# A minibinder against a nucleotidyltransferase family protein

The binder covers a patch of the target made of an exposed β-strand and the helices beside it. The target is a nucleotidyltransferase family protein from the Terrabacteria group, possibly a single domain of it, and the binder is a 68-residue miniprotein. Every structure and binding outcome here is a computed prediction, and nothing has been measured.

Target sequence: MQALVLAAGWATRLGTITGGGPKHLLPIGSRTVIDFVVDRLGAVPEIEHVTVITHDVFFQLFVDWAAARHGRPPVTVMSDGTNSLDTRLGAVGDLAYFIRESGIDDDLLAIAGDNLFDFDLAPLARAARRDLVVGLYDVGSLELATRYGVVEIDDAGVVTSFVEKPERPRSTLASAAIYGIPRARLGAVQAFMDAGGDPDKSGELIAWLHTHERVLGQVFSGRWIDIGSPDEYARAQADFGG

Starting binder: LKFSDAKFLRTVERNGRLIDVYSAGENPAGRPAAFFLRNKGSESPLRYIPVIDDSESLDEAIERAARF

Predicted complex (target, then binder):
């Protein structure tokens, strides 16, 4: 199995904290945000290789980070060839770009590089050998669920509904931007884009996929923080900074 | 390590594509610390790949780097 860390996002809401750089490289204690993601991937026995994909503007910053990284696993850094917000491929666009340009012939775990969590990815990695899988986090409140892509699953764990930022959520299960894609289903990403799917919105990929084929929801427990504001960054420092 | 300081080693073929392989830096064993990969004819690097196993030959390390 290979892992792809999505790191081409433009952190416009955090510009004063990032100084125009990537939020993935924000310090959390003695590590960066993306170090926590890569360290969790390194704990998964099925993962043989980790690639971080970013755009040309941040490529050298991620190369410098990867070269200075002392932990395992080692990280390959890939450029998507874009250099502006207007030319960005989007999260699904970068996923499709990686599948095409790497020539991957293995199962894939794709994950956002800008979320902090403490849960074990191994159950999702195991499920991804056979099924399309989305990682879910129970935010514990219908009020909080209005902020996220909300998922419903049946008693077998199969995704039955996806709604982006619903006004009236029917579940507290949020998409955590973690995807398991079996080798046999790698073509589904390009099929979504060929059908006119929005390459910038990974939630729309799940909304489309679950209507065409079986998608499992893997529910995670523990802590999960999507860093989108200075207040959320301060909480991340308190909870993960040591 | 910067692509502008990297040294061309060879061109390899992967998945029907020609890839130019560049060395970057030097490890304590006198081998490259990392590779940059670029599609032949491109001006920009596509990948940076650290060398983590110093027991591999240079040829083995290049083939492994070109695999990903």
């Amino acid at each position: 199995m290979q892992a792809l860390v999505l790191a081409a996002g433009w952190a416009t809401r955090l510009g004063t904290i990032t100084g125009g750089g990537p939020k993935h490289l924000l310090p959390i204690g003695s590590r960066t945000v993306i170090d926590f993601v890569v360290d969790r991937l390194g704990a998964v026995p099925e993962i043989e290789h980790v690639t971080v994909i970013t755009h040309d503007v941040f490529f050298q910053l991620f190369v410098d980070w990867a070269a200075a990284r002392h932990g395992r696993p080692p990280v390959t850094v890939m450029s998507d060839g874009t250099n502006s917000l207007d030319t960005r491929l989007g999260a699904v666009g970068d996923l499709a770009y990686f599948i095409r340009e790497s020539g991957i012939d293995d199962d894939l775990l794709a994950i956002a590089g800008d979320n902090l969590f403490d849960f074990d990815l191994a159950p999702l990695a195991r499920a991804a050998r056979r099924d399309l899988v989305v990682g879910l986090y129970d935010v514990g409140s219908l009020e909080l669920a209005t902020r996220y892509g909300v998922v419903e699953i049946d008693d077998a764990g199969v995704v039955t509904s996806f709604v982006e930022k619903p006004e009236r959520p029917r579940s507290t299960l949020a998409s955590a931007a973690i995807y398991g894609i079996p080798r046999a289903r790698l073509g589904a990403v390009q099929a979504f884009m060929d059908a006119g799917g929005d390459p910038d919105k990974s939630g729309e990929l799940i909304a489309w996929l679950h209507t065409h084929e079986r998608v499992l929801g893997q529910v995670f427990s523990g802590r999960w923080i999507d860093i989108g504001s200075p207040d959320e960054y301060a909480r991340a420092q308190a909870d993960f900074g040591g | 390590l910067k692509f502008s300081d990297a040294k061309f080693l060879r061109t390899v073929e992967r998945n029907g594509r020609l890839i130019d392989v560049y060395s970057a830096g030097e490890n304590p064993a006198g081998r490259p610390a990392a590779f940059f990969l670029r599609n032949k004819g491109s001006e920009s690097p596509l990948r940076y790949i650290p060398v983590i196993d110093d027991s591999e030959s240079l040829d083995e390390a290049i083939e492994r780097a070109a695999r990903f």

The binder's fourth strand pairs with the target's strand, with backbone hydrogen bonds from binder L46 and Y48 to target S79 and V77. Each step makes one swap in the binder and is compared with the incumbent, the best design up to that point.

## Step 1: R17E

R17, on the binder's second strand, forms a salt bridge with target E101 and hydrogen-bonds to the backbone of R100 and E101. Under R17E, predicted binding is far worse. The model cannot place the variant reliably, probably because an acid repels E101 and cannot donate those hydrogen bonds.

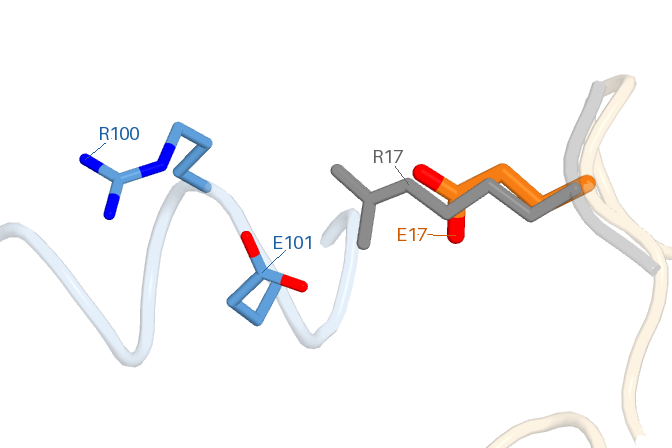
R17E laid onto the earlier design's pose near target R100 and E101, with the old side chain gray, the new one orange and target residues blue. Only one of the repeated predictions is pictured each time, with dashes for its possible hydrogen bonds; the description keeps to bonds found in a majority of the models.

## Step 2: L46H

Binder L46 meets target S79 through its backbone. Our model estimates that L46H leaves binding about the same. Histidine keeps that bond, as expected of a main-chain contact, and the starting design remains the incumbent.

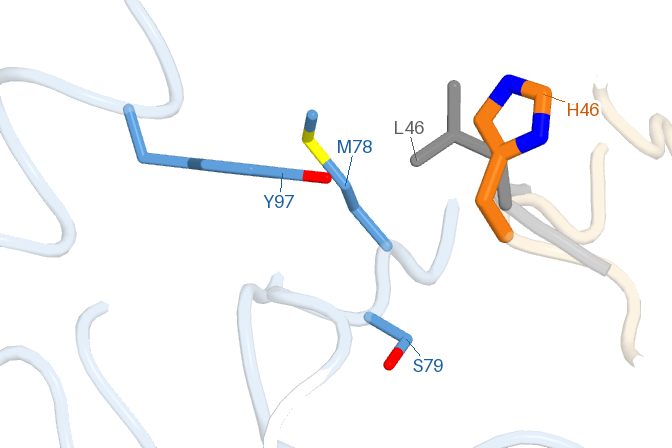
L46H with target M78, S79 and Y97.

## Step 3: I49T

I49, also on the binder's fourth strand, rests against target T76. Following I49T, the complex shows improved predicted binding, and this design becomes the incumbent. Threonine hydrogen-bonds to T76, suggesting that a small polar side chain suits this polar neighbor. Elsewhere, binder S44 gains a hydrogen bond to target Y97 while binder R14 loses one to target S102, so the benefit may not be purely local.

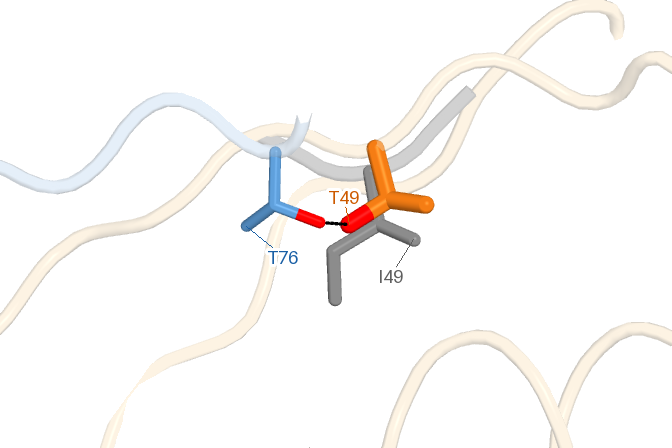
I49T with target T76.

## Step 4: Y48V

Binder Y48 lies across target V63 and A66 on a helix and V77 on the paired strand. With Y48V, the binder's predicted hold is much looser. Valine keeps the backbone pairing and touches target F59 and V63, but loses the side-chain contacts with A66 and V77. Binder F36 also comes away from the helix. Valine seems too short to span this hydrophobic patch.

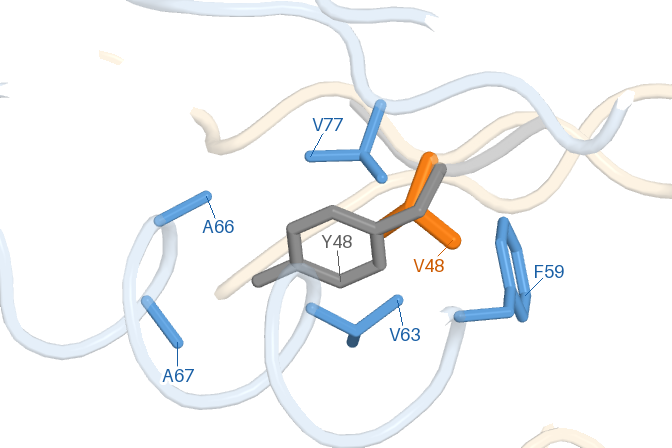
Y48V with target F59, V63, A66, A67 and V77.

## Step 5: F68A

F68, the binder's last residue, sits against target M78, F98 and S102 and makes a backbone hydrogen bond to target Q2. Under F68A, predicted binding is worse. Alanine only grazes target Q2, H49 and S102, probably because a methyl group cannot cover the nonpolar surface that the ring does.

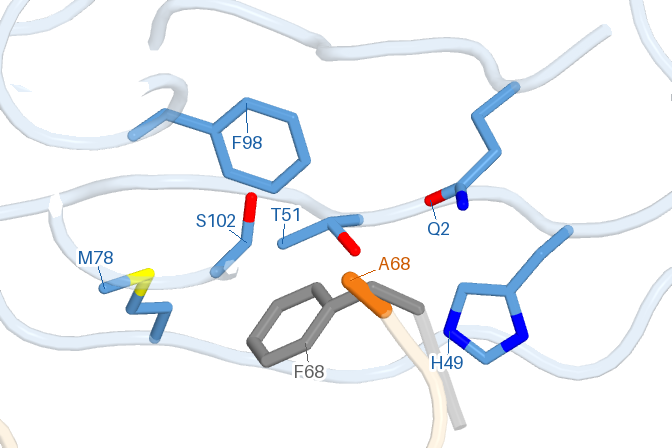
F68A with target Q2, H49, M78, F98 and S102.

## Step 6: F35V

F35, on the binder's third strand, has no lasting contact with the target. Our model estimates that F35V makes little difference to binding. Valine stays out of the interface too, which likely explains the tolerance. The swap is not carried forward.

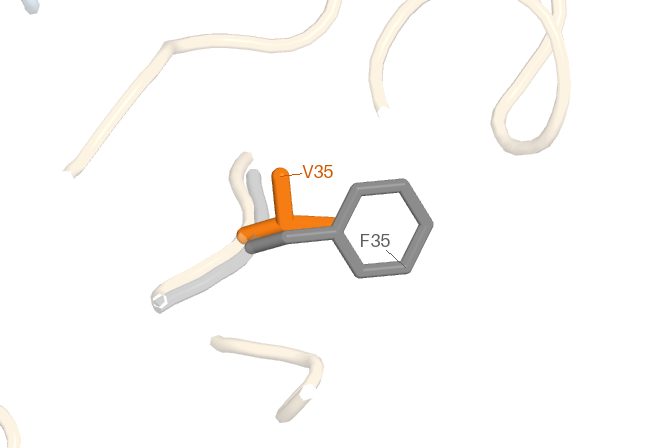
F35V, with no target residue near enough to draw.

## Step 7: N15H

N15, in a binder loop, hydrogen-bonds to the backbone of target G103. Following N15H, the complex shows essentially unchanged predicted binding. Histidine leans on G103 without the bond, and binder F68 trades target M78 and F98 for Q2 and H49. The lost bond appears dispensable, and the incumbent stays.

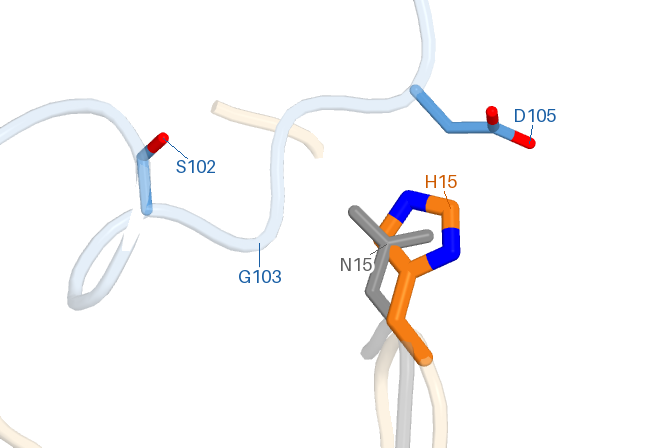
N15H with target S102, G103 and D105.

## Step 8: L46K

In the incumbent, binder L46 touches target F59 as well as pairing with S79. The swap is L46K, and the predicted hold is looser. Lysine keeps the pairing and forms a salt bridge with target D56, but gives up F59, while binder P45 loses target M78 and Y97. An exposed salt bridge may not repay the lost packing, a cost that the uncharged histidine seems to avoid.

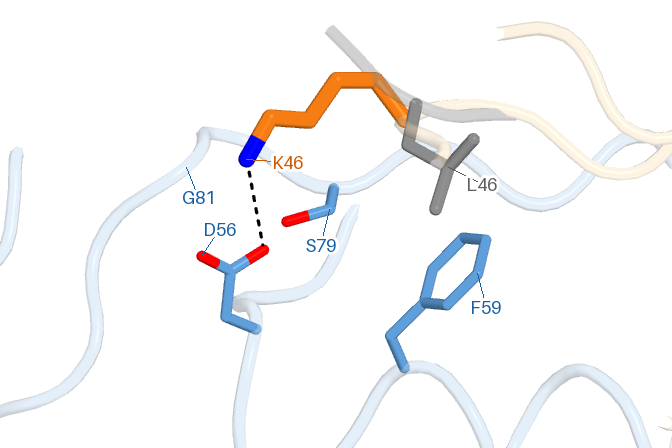
L46K with target D56, F59, S79 and G81.

## Step 9: Y48L

The ring of binder Y48 spans target V63, A66 and V77. Under Y48L, predicted binding is far worse. Leucine keeps the backbone pairing, but its side chain reaches only V63. Hydrophobicity alone appears insufficient without the ring's length and flat face.

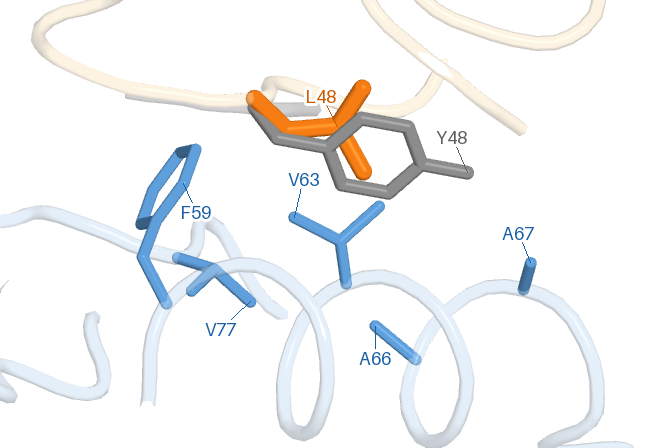
Y48L with target F59, V63, A66, A67 and V77.

## Step 10: Y48H

Histidine now replaces the binder tyrosine that covers target V63, A66 and V77. Our model estimates that Y48H diminishes binding, though less severely than valine or leucine does. Like leucine, it keeps just V63 and the backbone pairing, so its contacts do not explain the milder loss. A flat ring may be a partial substitute for tyrosine.

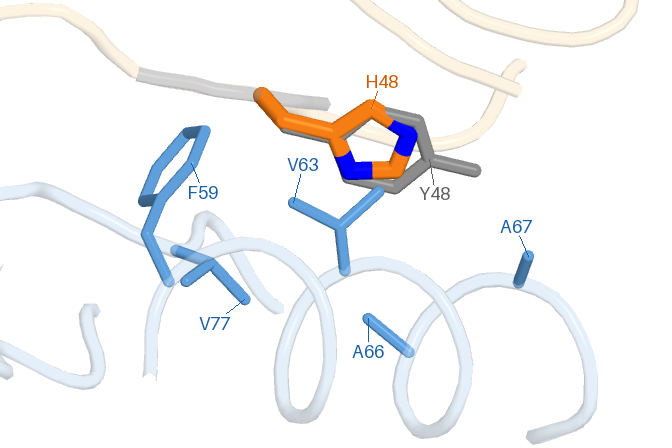
Y48H with target F59, V63, A66, A67 and V77.

## Step 11: Y48I

Isoleucine takes the place of binder Y48, over target V63, A66 and V77. Following Y48I, the complex shows greatly impaired predicted binding. The pairing survives, but the side chain touches only V63, and binder F36 loses its own contact with that residue. A β-branched side chain suits a strand, yet apparently cannot fill this site.

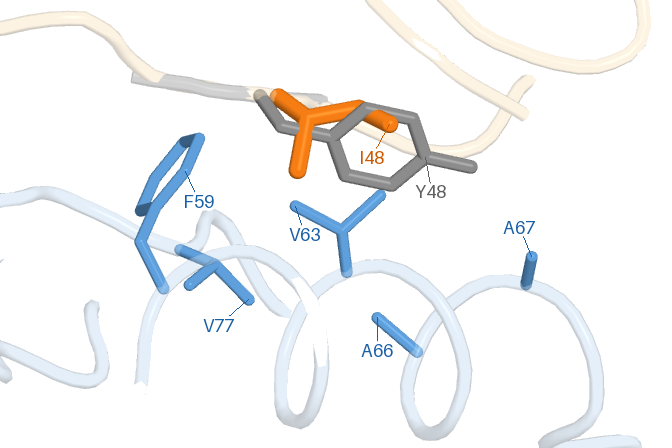
Y48I with target F59, V63, A66, A67 and V77.

## Step 12: R17Y

In the incumbent, binder R17 lies along target E101 and hydrogen-bonds to the backbone of R100. With R17Y, the predicted hold is much looser. Tyrosine finds no stable partner, and binder L1 loses its backbone bond to target Q60. Since a neutral ring fares badly as well as an acid, arginine's reach and positive charge probably matter in their own right.

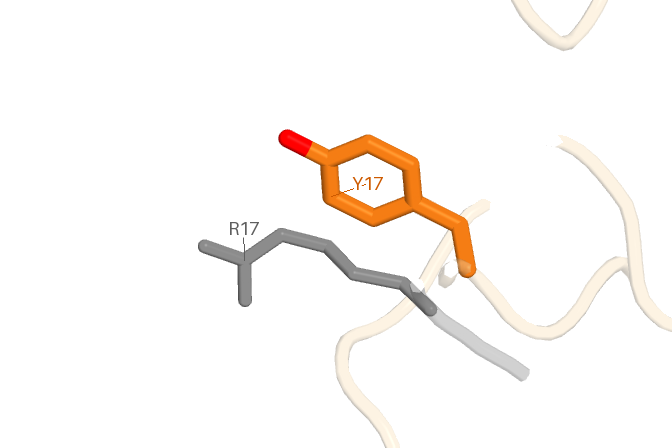
R17Y with the old binder laid onto the new pose and no target residue near enough to draw.

## Step 13: F36L

F36, on the binder's third strand, presses against target F59 and V63. Under F36L, predicted binding is better, and the new incumbent carries both I49T and F36L. Leucine keeps these contacts. Binder S44 and P45 move from target Y97 to D56, and binder L1 gains target A67. The smaller side chain may let the binder settle more comfortably on the helix.

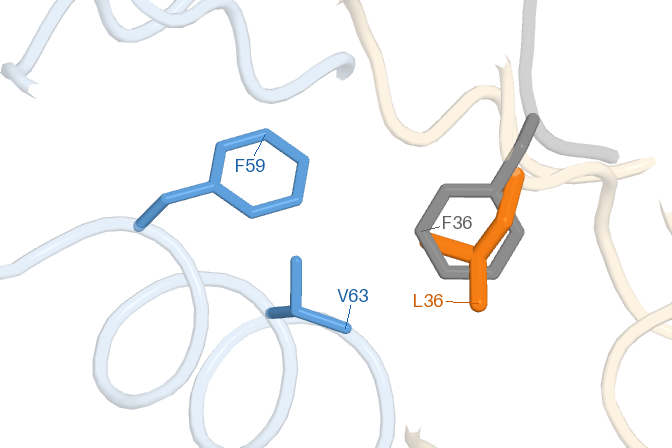
F36L with target F59 and V63.

## Step 14: T49V

In this incumbent, binder T49 only brushes target T76. Our model estimates that T49V sharply diminishes binding, and it finds no dependable placement for the variant. Valine has threonine's shape without its hydroxyl, which points to that group being useful. Still, so faint a contact does not explain so large a loss, especially as the starting design docks with isoleucine here.

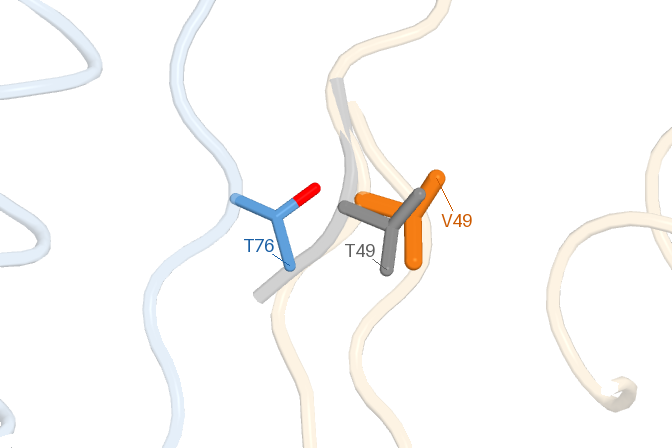
T49V laid onto the earlier design's pose beside target T76.

## Step 15: Y48R

Binder Y48 now covers target A67 along with V63, A66 and V77. Following Y48R, the complex shows severely impaired predicted binding, and the binder has no trustworthy position on the target. Arginine has the length, but presumably pays for bringing a charge onto a nonpolar patch.

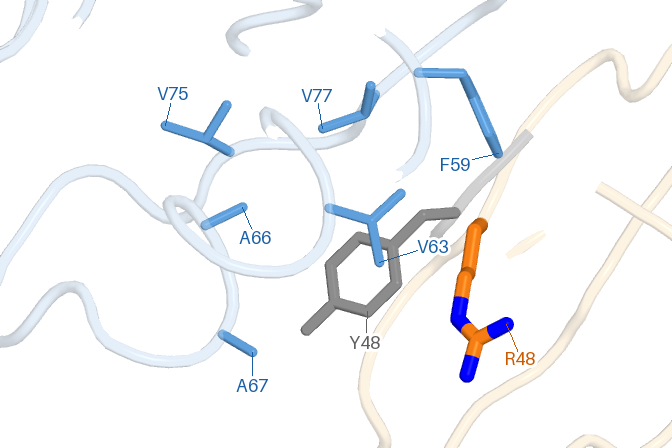
Y48R with target V63, A66, A67, V75 and V77.

## Step 16: T49Y

Binder T49 makes only light contact with target T76. The swap is T49Y, and the predicted hold is much looser. The binder docks differently, with the tyrosine against target P27, and binder L36 loses target V63 while binder R47 and F68 lose target M78. The ring is probably too bulky for the original arrangement, despite its hydroxyl.

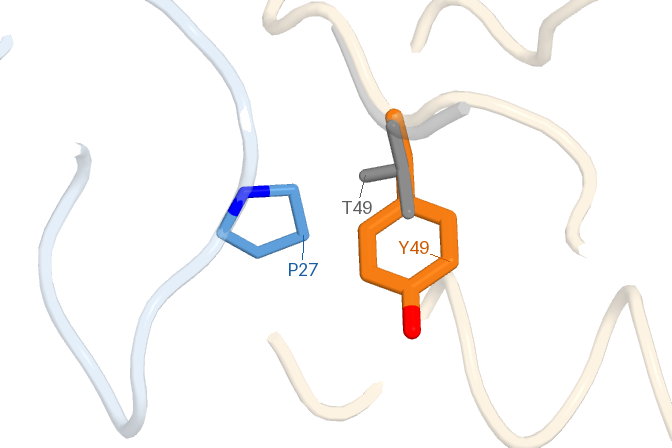
T49Y near target P27, with the old binder laid onto the new pose.

## The resulting design

The best design overall comes from step 13 and carries I49T and F36L. It is predicted to bind far better than the starting design, with a confidently modelled interface.

Final binder: LKFSDAKFLRTVERNGRLIDVYSAGENPAGRPAAFLLRNKGSESPLRYTPVIDDSESLDEAIERAARF

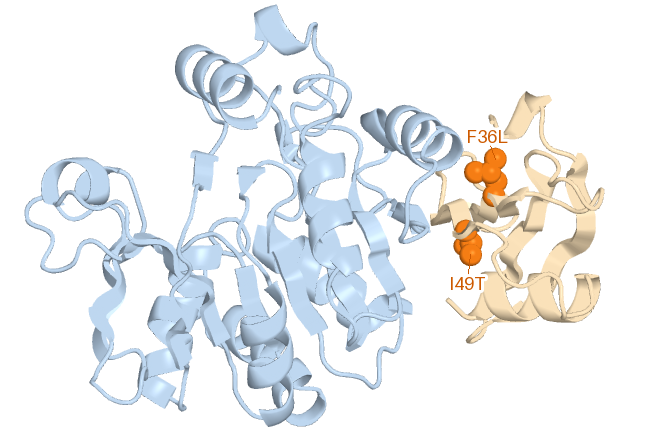
The whole final complex, with the target pale blue, the binder pale orange and the I49T and F36L side chains as orange spheres.

## What this target wants from a binder

The predictions favor a binder strand paired with target V77 and S79, with hydrophobic side chains covering the neighboring helix. The pairing alone is not enough, since several poorer variants keep it. Binder position 48 needs a large aromatic side chain across target V63, A66, A67 and V77, and tyrosine outperforms every replacement tried. At binder position 36, leucine is preferred to phenylalanine against target F59 and V63.

Around this core, the predictions favor arginine at binder position 17 facing target E101, a small polar threonine at binder position 49 near target T76, and a bulky nonpolar residue at binder position 68 against target M78 and F98. Binder positions 15 and 35 each tolerate the swap tried, and binder position 46 accepts histidine.

The binder changes to avoid, on these predictions, are an aliphatic, smaller or charged residue at 48, an acid or tyrosine at 17, valine or tyrosine at 49, alanine at 68, and lysine at 46 even though it forms a salt bridge.